# Redesigning an antibody interface against an S4 domain protein

The target is an RNA-binding S4 domain-containing protein from Actinomycetota.

Target sequence: MTSEPVIEVPIHDDAIRLGQLLKLSGVVEDGAEARELIQTGRVSVDGEVETRRAHQVAPGSRVELPGVVLTVVHAGTES

Starting antibody Fv, with VH and VL each numbered sequentially: VH: EVQLQESGPSLVKPSQTLSLTCSVTGDSITNHLSNWIRKFPGNKLEYMGYINPDGDTKYSPSLKSRISITRDTSKNQHYLQLNSVTSEDTATYYCASERVSTMKGMAYWGQGTTLTVSS VL: DIVMTQSHKFMSTSVGHRVSITCKASQDVRVYLAWYQQKPGQSPKLLIYWATNRYTGVPDRFTGSGSGTDFTLTISNVQSEDLADYFCQQERLSSYTFGGGTKLEIK

The predicted pose of the binder on its target:
């Protein structure tokens, strides 16, 4: 089994900006760290590296960065 | 294969501006995080800053007031400018890059160019 | 600013032995840690990225471990060509600080 943690991130809207997603998930301390990770190519969305922090991420997307995976879900989705 | 080559002067006088070029072949610099690093005579490495695929820059806080990194995508080159140099800026200067699509760190390095700041 | 400390400036070993080079960060850098090898007269070479991943072509006797503040580069079955300086570098914060380096000598 993978040792890499997977964090499920519920959102209320139809999408979230990538930088806000990183902040909401708690994997960064602030917006400056989120911008740095994204702009230096440390973050992929659905298998493709994304360098724009305003990129929209929808429920169903898988976001990966070193040491952690985020899965975005719609708030109110039953588990 | 990606290859990087530094070029520029080997000797600069105090208070002048250092200007170095990194010439890149084998891939477009728009696919890379492009970095400058220097190594001092005491065998200590210092990260200086980067320019990313979108042209955004970030500089080490200790150099922020004196450093500028720019690029010319048509020539596939990026440039280091360091203002108001002193003897403490004597070092071997490297350009290094990371292909952002692979997210694997600075895998490509130039051979380095030694710069001496002397009166 | 994050200080990266390699507590041993020099280490000496023999061919076939195992050596561990340590690197300690003054703040949590998670897994954003790289290891570089620099042989005499050469440019640095990337060995390990994101604390534990070997770069392409790096022999499997090089192993990176750790997270947070404490990191180790382990070289098993040391070879004579492993004579080099070894540097860690944090890549979490914008200063991207290098450690002071560890020179590995082979008897």
């Amino acid at each position: 089994m993978t040792s890499e943690p997977v964090i499920e991130v519920p959102i209320h809207d139809d999408a979230i900006r990538l930088g806000q997603l990183l902040k909401l998930s708690g994997v960064v301390e602030d917006g400056a760290e989120a911008r740095e990770l994204i702009q230096t190519g440390r973050v992929s969305v659905d298998g493709e590296v994304e360098t724009r922090r305003a990129h929209q991420v929808a429920p169903g997307s898988r976001v990966e960065l070193p040491g952690v995976v985020l899965t975005v879900v719609h708030a109110g989705t039953e588990s | 294969e990606v290859q990087l080559q530094e070029s520029g002067p080997s000797l600069v006088k105090p208070s002048q501006t250092l200007s170095l070029t990194c010439s890149v072949t084998g891939d477009s610099i728009t696919n890379h995080l492009s970095n400058w690093i220097r190594k001092f005579p005491g065998n200590k490495l210092e990260y200086m800053g980067y320019i990313n695929p979108d042209g955004d820059t970030k500089y080490s806080p200790s150099l922020k007031s004196r450093i500028s990194i720019t690029r010319d995508t048509s020539k596939n080159q990026h440039y280091l400018q360091l203002n108001s140099v002193t003897s403490e800026d004597t070092a071997t200067y490297y350009c290094a890059s990371e292909r952002v699509s692979t997210m694997k760190g600075m895998a490509y390095w130039g051979q380095g160019t030694t710069l001496t700041v002397s009166s | 600013d994050i200080v990266m400390t390699q507590s041993h400036k020099f280490m000496s070993t023999s061919v076939g032995h195992r050596v561990s080079i340590t690197c300690k960060a003054s703040q949590d850098v998670r897994v954003y840690l790289a290891w570089y090898q620099q042989k005499p007269g050469q440019s640095p070479k990337l060995l390990i990225y994101w604390a534990t991943n070997r770069y392409t072509g790096v022999p499997d006797r090089f192993t990176g471990s750790g997270s947070g503040t404490d990191f180790t580069l382990t070289i098993s079955n040391v070879q004579s060509e492993d004579l080099a300086d070894y540097f860690c570098q944090q890549e979490r914060l914008s200063s991207y600080t290098f450690g002071g380096g560890t020179k590995l000598e082979i008897k």

All structures and binding changes described here are computed predictions, and none has been measured.

## CDR-H2 and the target helix

What does arginine do in place of asparagine at VH 52? With N52R, predicted binding is essentially unchanged. N52, in CDR-H2, hydrogen bonds to the backbone of the target's helix residue Q39. Arginine also hydrogen bonds to Q39 and lies against it, so the longer side chain seems to trade one interaction for another of similar value. The starting design stays in place.

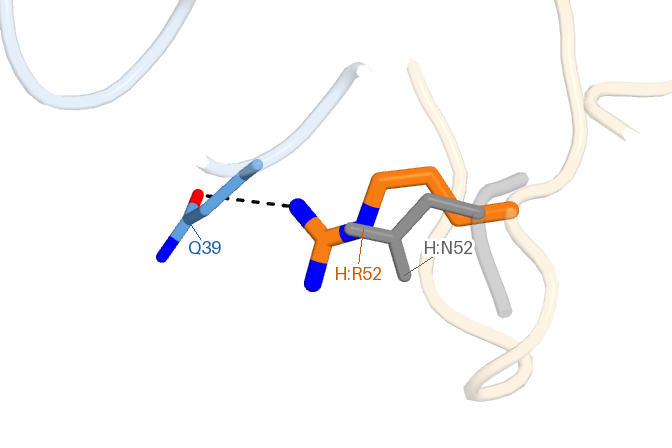
VH N52R beside target Q39, with the old side chain in gray, the new one in orange and target residues in blue. Dashes in these pictures mark polar contacts in a single prediction; the text counts only contacts that most of the models share.

## CDR-L1 and CDR-H1

How does alanine fare at VL 31? V31A scores below the starting design and is set aside. V31, in CDR-L1, rests against P66 in a target loop, a natural pairing of nonpolar side chains. The alanine variant has no reliable modelled pose, so its contacts are unknown, but a lone methyl group may cover the proline ring less well.

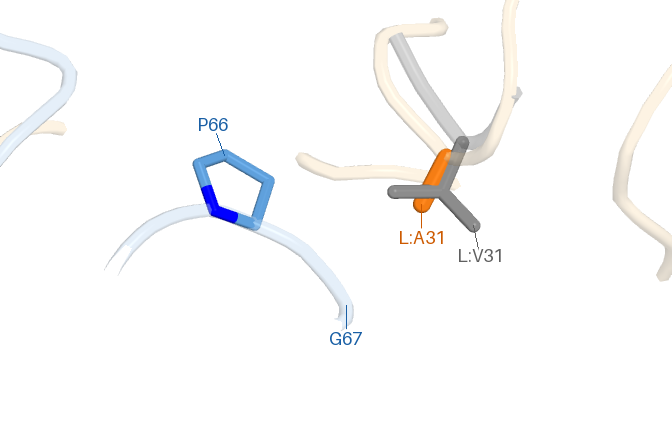
VL V31A with target P66 and G67.

Next door, what happens when the VL tyrosine loses its hydroxyl? Y32F is expected to reduce affinity, so tyrosine stays. Y32 packs against the target's L37 and P66, bridging the helix and the loop. Phenylalanine keeps the aromatic ring, yet the prediction does not settle on a clear complex. The original contacts don't explain this, since they include no hydrogen bond from the hydroxyl.

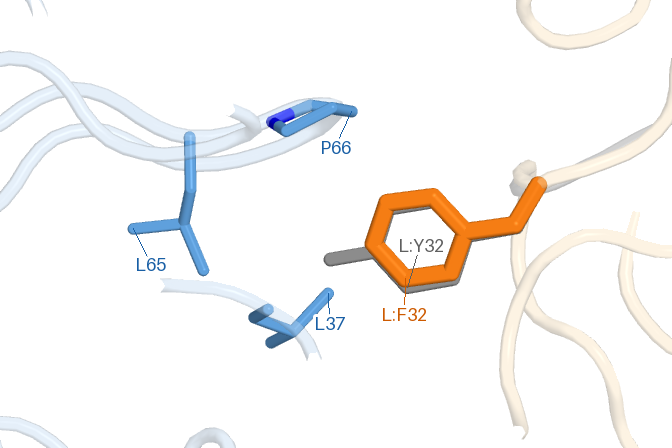
VL Y32F with target L37, L65 and P66.

What about histidine at VL 30? R30H underperforms the starting design in silico and is dropped. R30, also in CDR-L1, forms a salt bridge with the target's E33 and a hydrogen bond to the backbone of V27. Histidine is shorter and mostly uncharged at neutral pH, so it probably cannot do the same job, although its placement is too uncertain to tell.

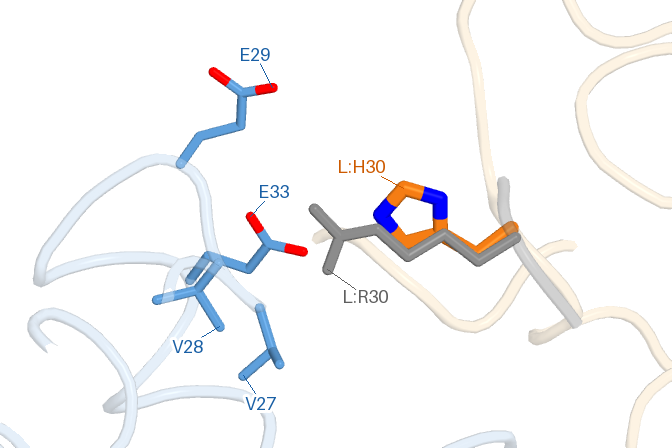
VL R30H with target V27, V28, E29 and E33.

Over in CDR-H1, how does threonine compare with leucine? VH L33T is predicted to diminish binding sharply, and leucine is retained. L33 sits against T40 on the target helix. Threonine is shorter and more polar, and the variant yields no dependable pose. A plausible reading is that covering T40 takes leucine's reach and nonpolar surface.

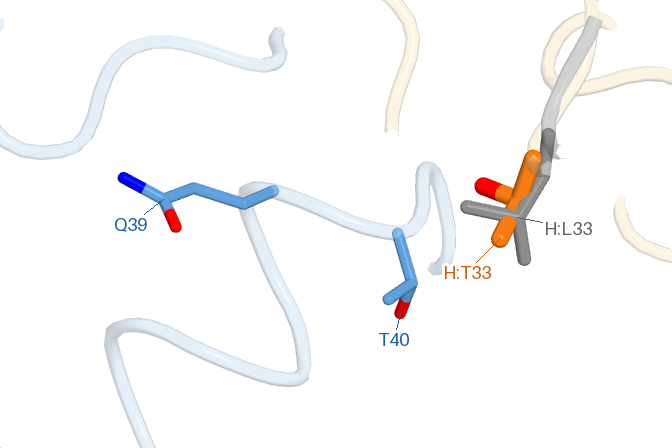
VH L33T with target Q39 and T40.

What follows from putting valine at VL 32? Predicted binding is reduced with Y32V, which is not kept. Valine is hydrophobic, but much smaller than the tyrosine that spans target L37 and P66. With the bound arrangement unresolved, lost packing is only an inference. Size cannot be the whole story, because phenylalanine also falls short.

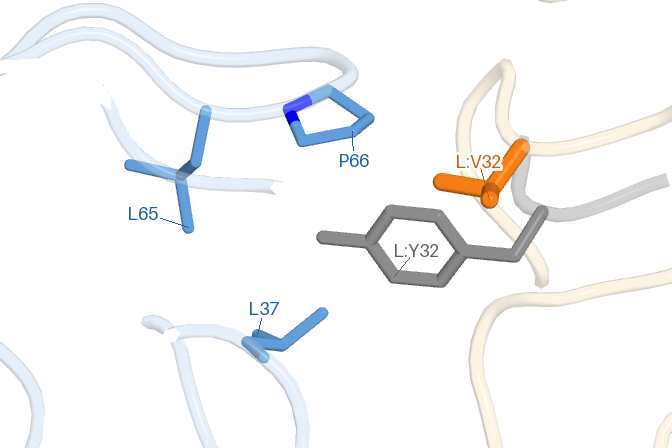
VL Y32V with target L37, L65 and P66.

How does serine do at VL 30? R30S scores far below the starting design and is discarded. Serine can make hydrogen bonds, but it has neither the charge nor the length with which arginine engages target E33 and the V27 backbone. No convincing pose emerges, and losing that combination is a likely cause.

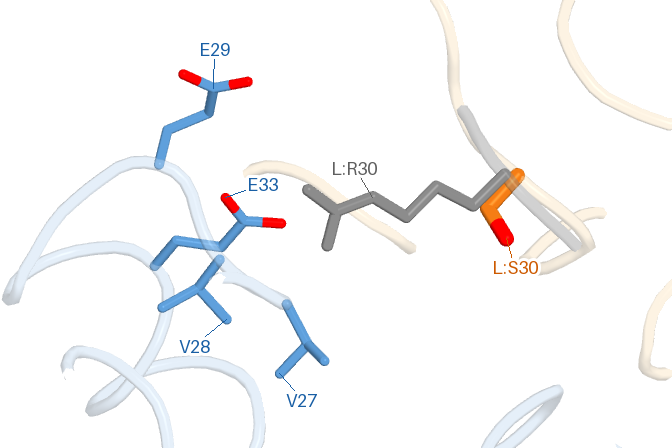
VL R30S with target V27, V28, E29 and E33.

And if the charge at VL 30 is reversed? R30E is expected to reduce affinity greatly, so arginine remains. Glutamate would bring a carboxylate toward the target's acidic E29 and E33, and it cannot donate a hydrogen bond to the V27 backbone. Repulsion is plausible, though the model offers no trustworthy geometry and neutral serine also causes a large drop.

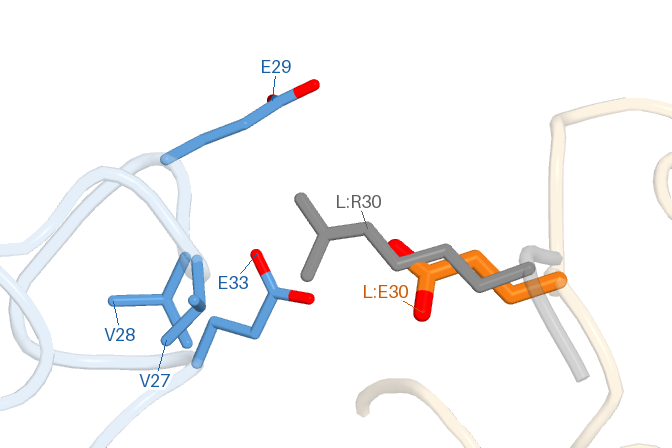
VL R30E with target V27, V28, E29 and E33.

What does serine make of VL 32? Y32S underperforms in silico and is left behind. It keeps a hydroxyl but removes the ring that lies against target L37 and P66, and its binding mode is again uncertain. Neither a ring alone, a small hydrophobic group nor a small alcohol matches tyrosine, which suggests that the whole side chain matters.

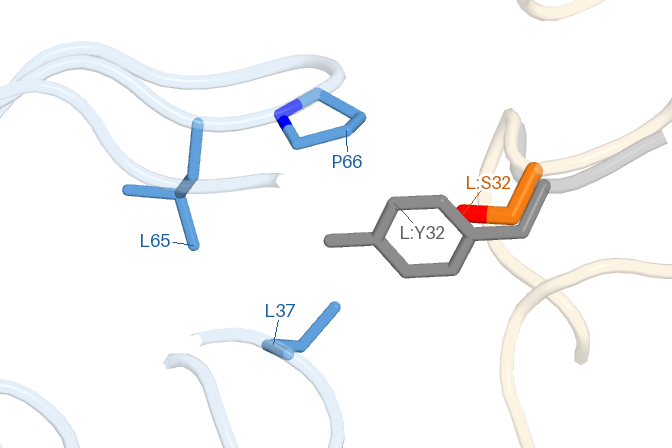
VL Y32S with target L37, L65 and P66.

## The CDR3 loops and neighboring CDR-L1

What changes when the acid at VL 91 is shortened? E91D scores about level with the starting design and is not adopted here. E91, in CDR-L3, makes a salt bridge with R42 in the loop after the target helix. Aspartate is one methylene shorter and keeps that bridge, so either acid appears able to reach the arginine in this setting.

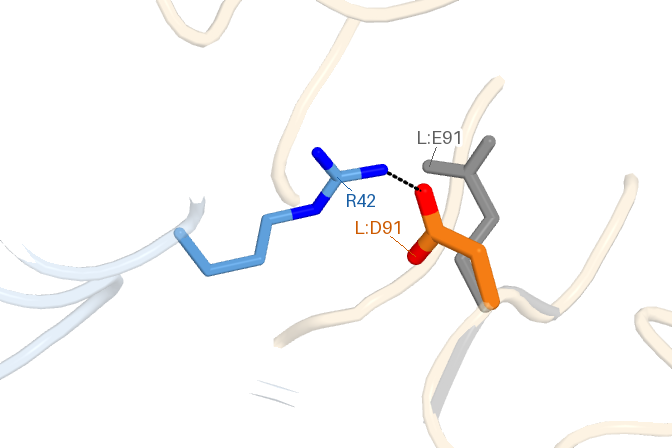
VL E91D with target R42.

How does valine behave at VH 101? S101V is predicted to diminish binding, so serine stays. S101, in CDR-H3, only grazes the target's V49. A nonpolar neighbor might suit that valine, but the variant cannot be placed on the target with any certainty. So faint an original contact does not account for the loss; the branched side chain might disturb the loop's shape.

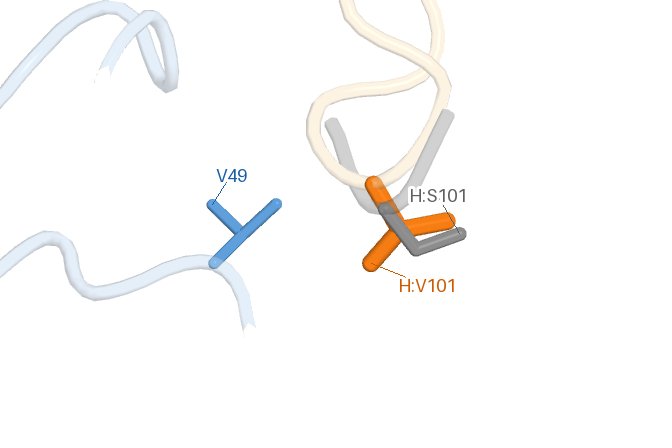
VH S101V with target V49.

What is the effect of proline at VL 31? V31P scores below the starting design, which remains the best design so far. Proline is nonpolar, like the valine that meets target P66, but it restricts the backbone and removes an amide hydrogen. The resulting pose is unclear. Taken with alanine, this suggests that valine's particular shape suits the position.

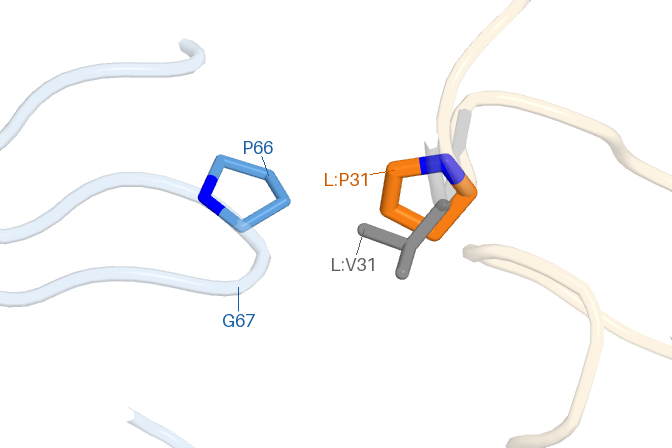
VL V31P with target P66 and G67.

And proline at VH 102? With T102P, predicted binding is improved, and this variant becomes the best design so far. T102, in CDR-H3, has no consistent contact with the target, whereas the proline ring packs against target R42 and V49.

The surroundings shift as well. VH V100 now rests on target G41, VH M103 makes a backbone-to-backbone hydrogen bond with G41, and VL Y96 hydrogen bonds to R42. In exchange, VH E98 loses its salt bridge with R42, and M103 no longer packs against V49. Proline may both supply nonpolar surface and hold CDR-H3 in a shape that fits this target loop.

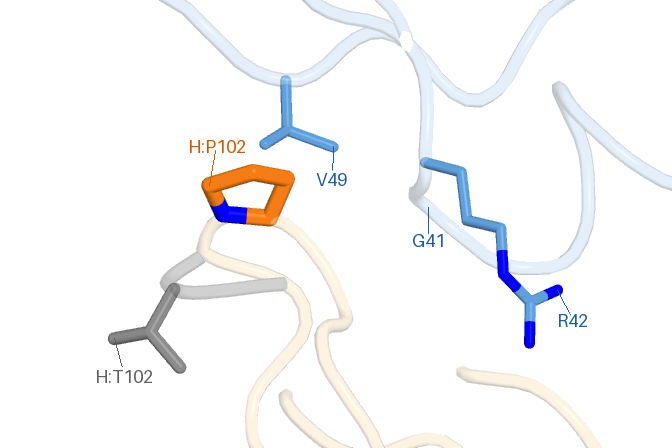
VH T102P with target G41, R42 and V49.

With that proline in place, how does tyrosine fare at VL 30? R30Y falls far below the best design so far in predicted binding and is rejected. In this background, R30 forms a salt bridge with target E33. Tyrosine instead hydrogen bonds to the backbone of G67, in a different target loop. That neutral bond apparently does not make up for the charge pair.

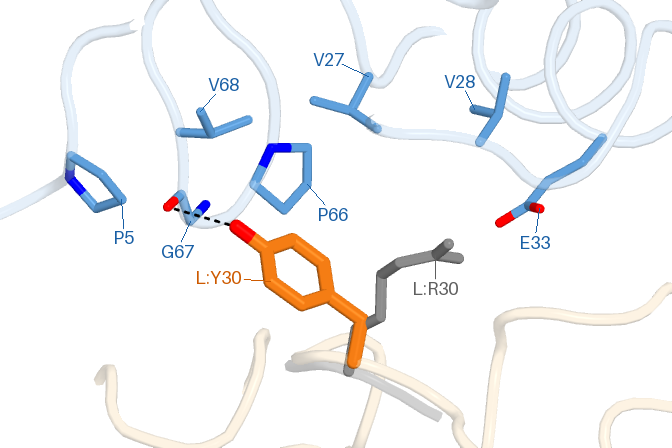
VL R30Y with target V27, E33, P66, G67 and nearby residues.

What about glutamine at the same VL position? R30Q is expected to reduce affinity relative to the T102P design, so it is not carried forward. Glutamine hydrogen bonds to the target's V27 backbone, and VL R92 gains packing against E33, but the salt bridge from position 30 is gone. Every replacement tried here lacks arginine's reliable positive charge and scores lower, consistent with a preference for a long, basic side chain near this acidic patch.

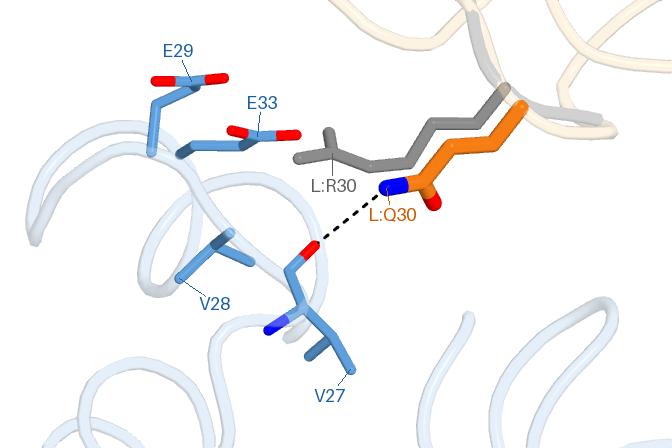
VL R30Q with target V27, V28, E29 and E33.

## CDR-H2 and CDR-L3

What does threonine do at VH 52? N52T outperforms the T102P design in silico and joins the proline in the best design so far. Asparagine's hydrogen bond to the target's Q39 backbone gives way to threonine packing against Q39, and VH K58 now lies against target E36. Arginine also packed on Q39 without a predicted gain, albeit in the starting design. The benefit may therefore come from threonine's compact shape letting CDR-H2 settle along the helix.

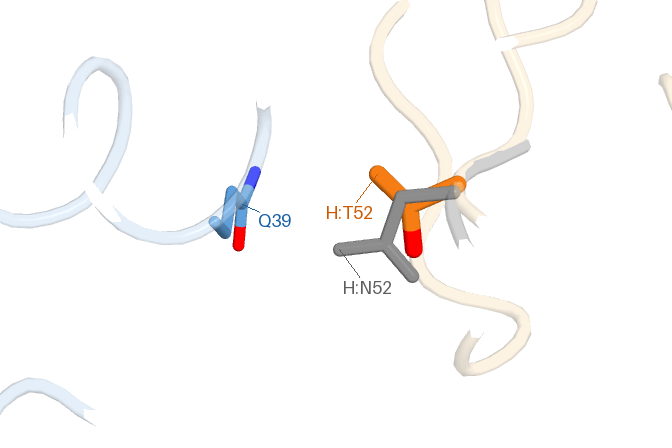
VH N52T with target Q39.

How does aspartate at VL 91 fare alongside those VH replacements? This time E91D is predicted to boost binding, and it is added to the best design so far. Like glutamate, aspartate forms a salt bridge with target R42, but it now also packs against R42 and makes a hydrogen bond with it involving the backbone. The same replacement was neutral earlier. T102P has since rearranged the contacts around R42, which may favor the shorter acid, although a contribution from N52T cannot be excluded.

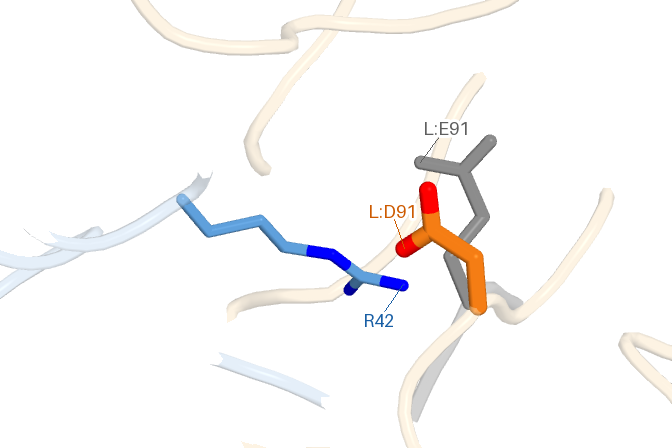
VL E91D with target R42, in the design carrying VH T102P and N52T.

What happens with valine at VH 53? P53V leaves predicted binding about the same and is not kept. P53, in CDR-H2, has no lasting contact with the target. Valine only brushes target T51, while VH V100 picks up packing against V49. These peripheral contacts seem to add little.

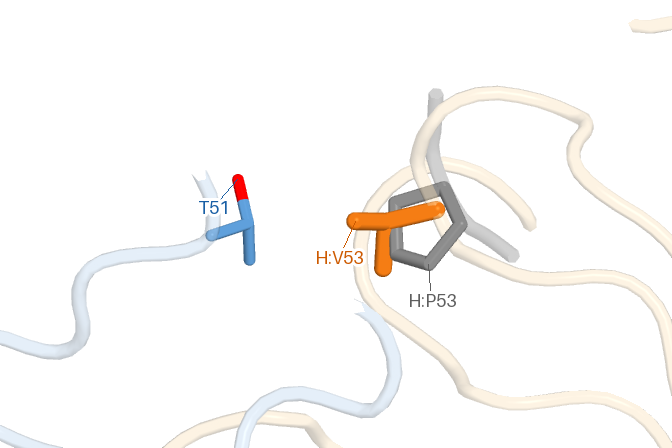
VH P53V with target T51.

## What this target wants from a binder

The best design overall carries VH N52T, VH T102P and VL E91D. It scores far above the starting design in predicted binding, and its interface is modelled with confidence.

Final design: VH: EVQLQESGPSLVKPSQTLSLTCSVTGDSITNHLSNWIRKFPGNKLEYMGYITPDGDTKYSPSLKSRISITRDTSKNQHYLQLNSVTSEDTATYYCASERVSPMKGMAYWGQGTTLTVSS VL: DIVMTQSHKFMSTSVGHRVSITCKASQDVRVYLAWYQQKPGQSPKLLIYWATNRYTGVPDRFTGSGSGTDFTLTISNVQSEDLADYFCQQDRLSSYTFGGGTKLEIK

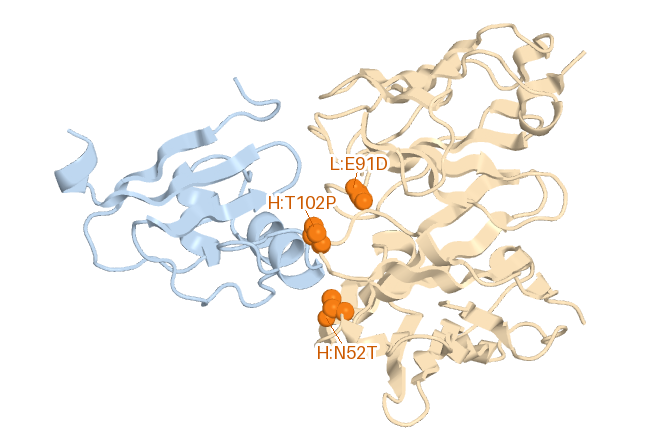
The final complex, with the target in pale blue, the binder in pale orange and the side chains that differ from the start as orange spheres.

Around the target's G41, R42 and V49, the predictions favor an acid combined with close packing. VL D91 pairs with R42, VL Y96 hydrogen bonds to it, and VH P102 covers R42 and V49, while VH V100 and M103 engage G41. The advantage of aspartate appears only with the VH replacements present, so a neutral change can be worth revisiting once its surroundings shift.

Along the helix, they favor leucine at VH 33 against T40 and a compact threonine at VH 52 against Q39. VH Y50, VH K58 and VL Y96 gather around target E36, with the lysine supplying a salt bridge, though these positions were never varied.

Near the acidic E29 and E33, the modelled preference is for arginine. VL R92 forms the salt bridges in the final complex. VL R30 ends up packing on V27 and hydrogen bonding to its backbone, so its value may extend beyond direct pairing with E33. At target L37 and P66, the predictions favor tyrosine at VL 32 and valine at VL 31, with VL W50 also covering P66.

The changes to avoid, on these predictions, are neutral or acidic residues at VL 30, threonine at VH 33, smaller side chains at VL 32, alanine or proline at VL 31, and valine at VH 101.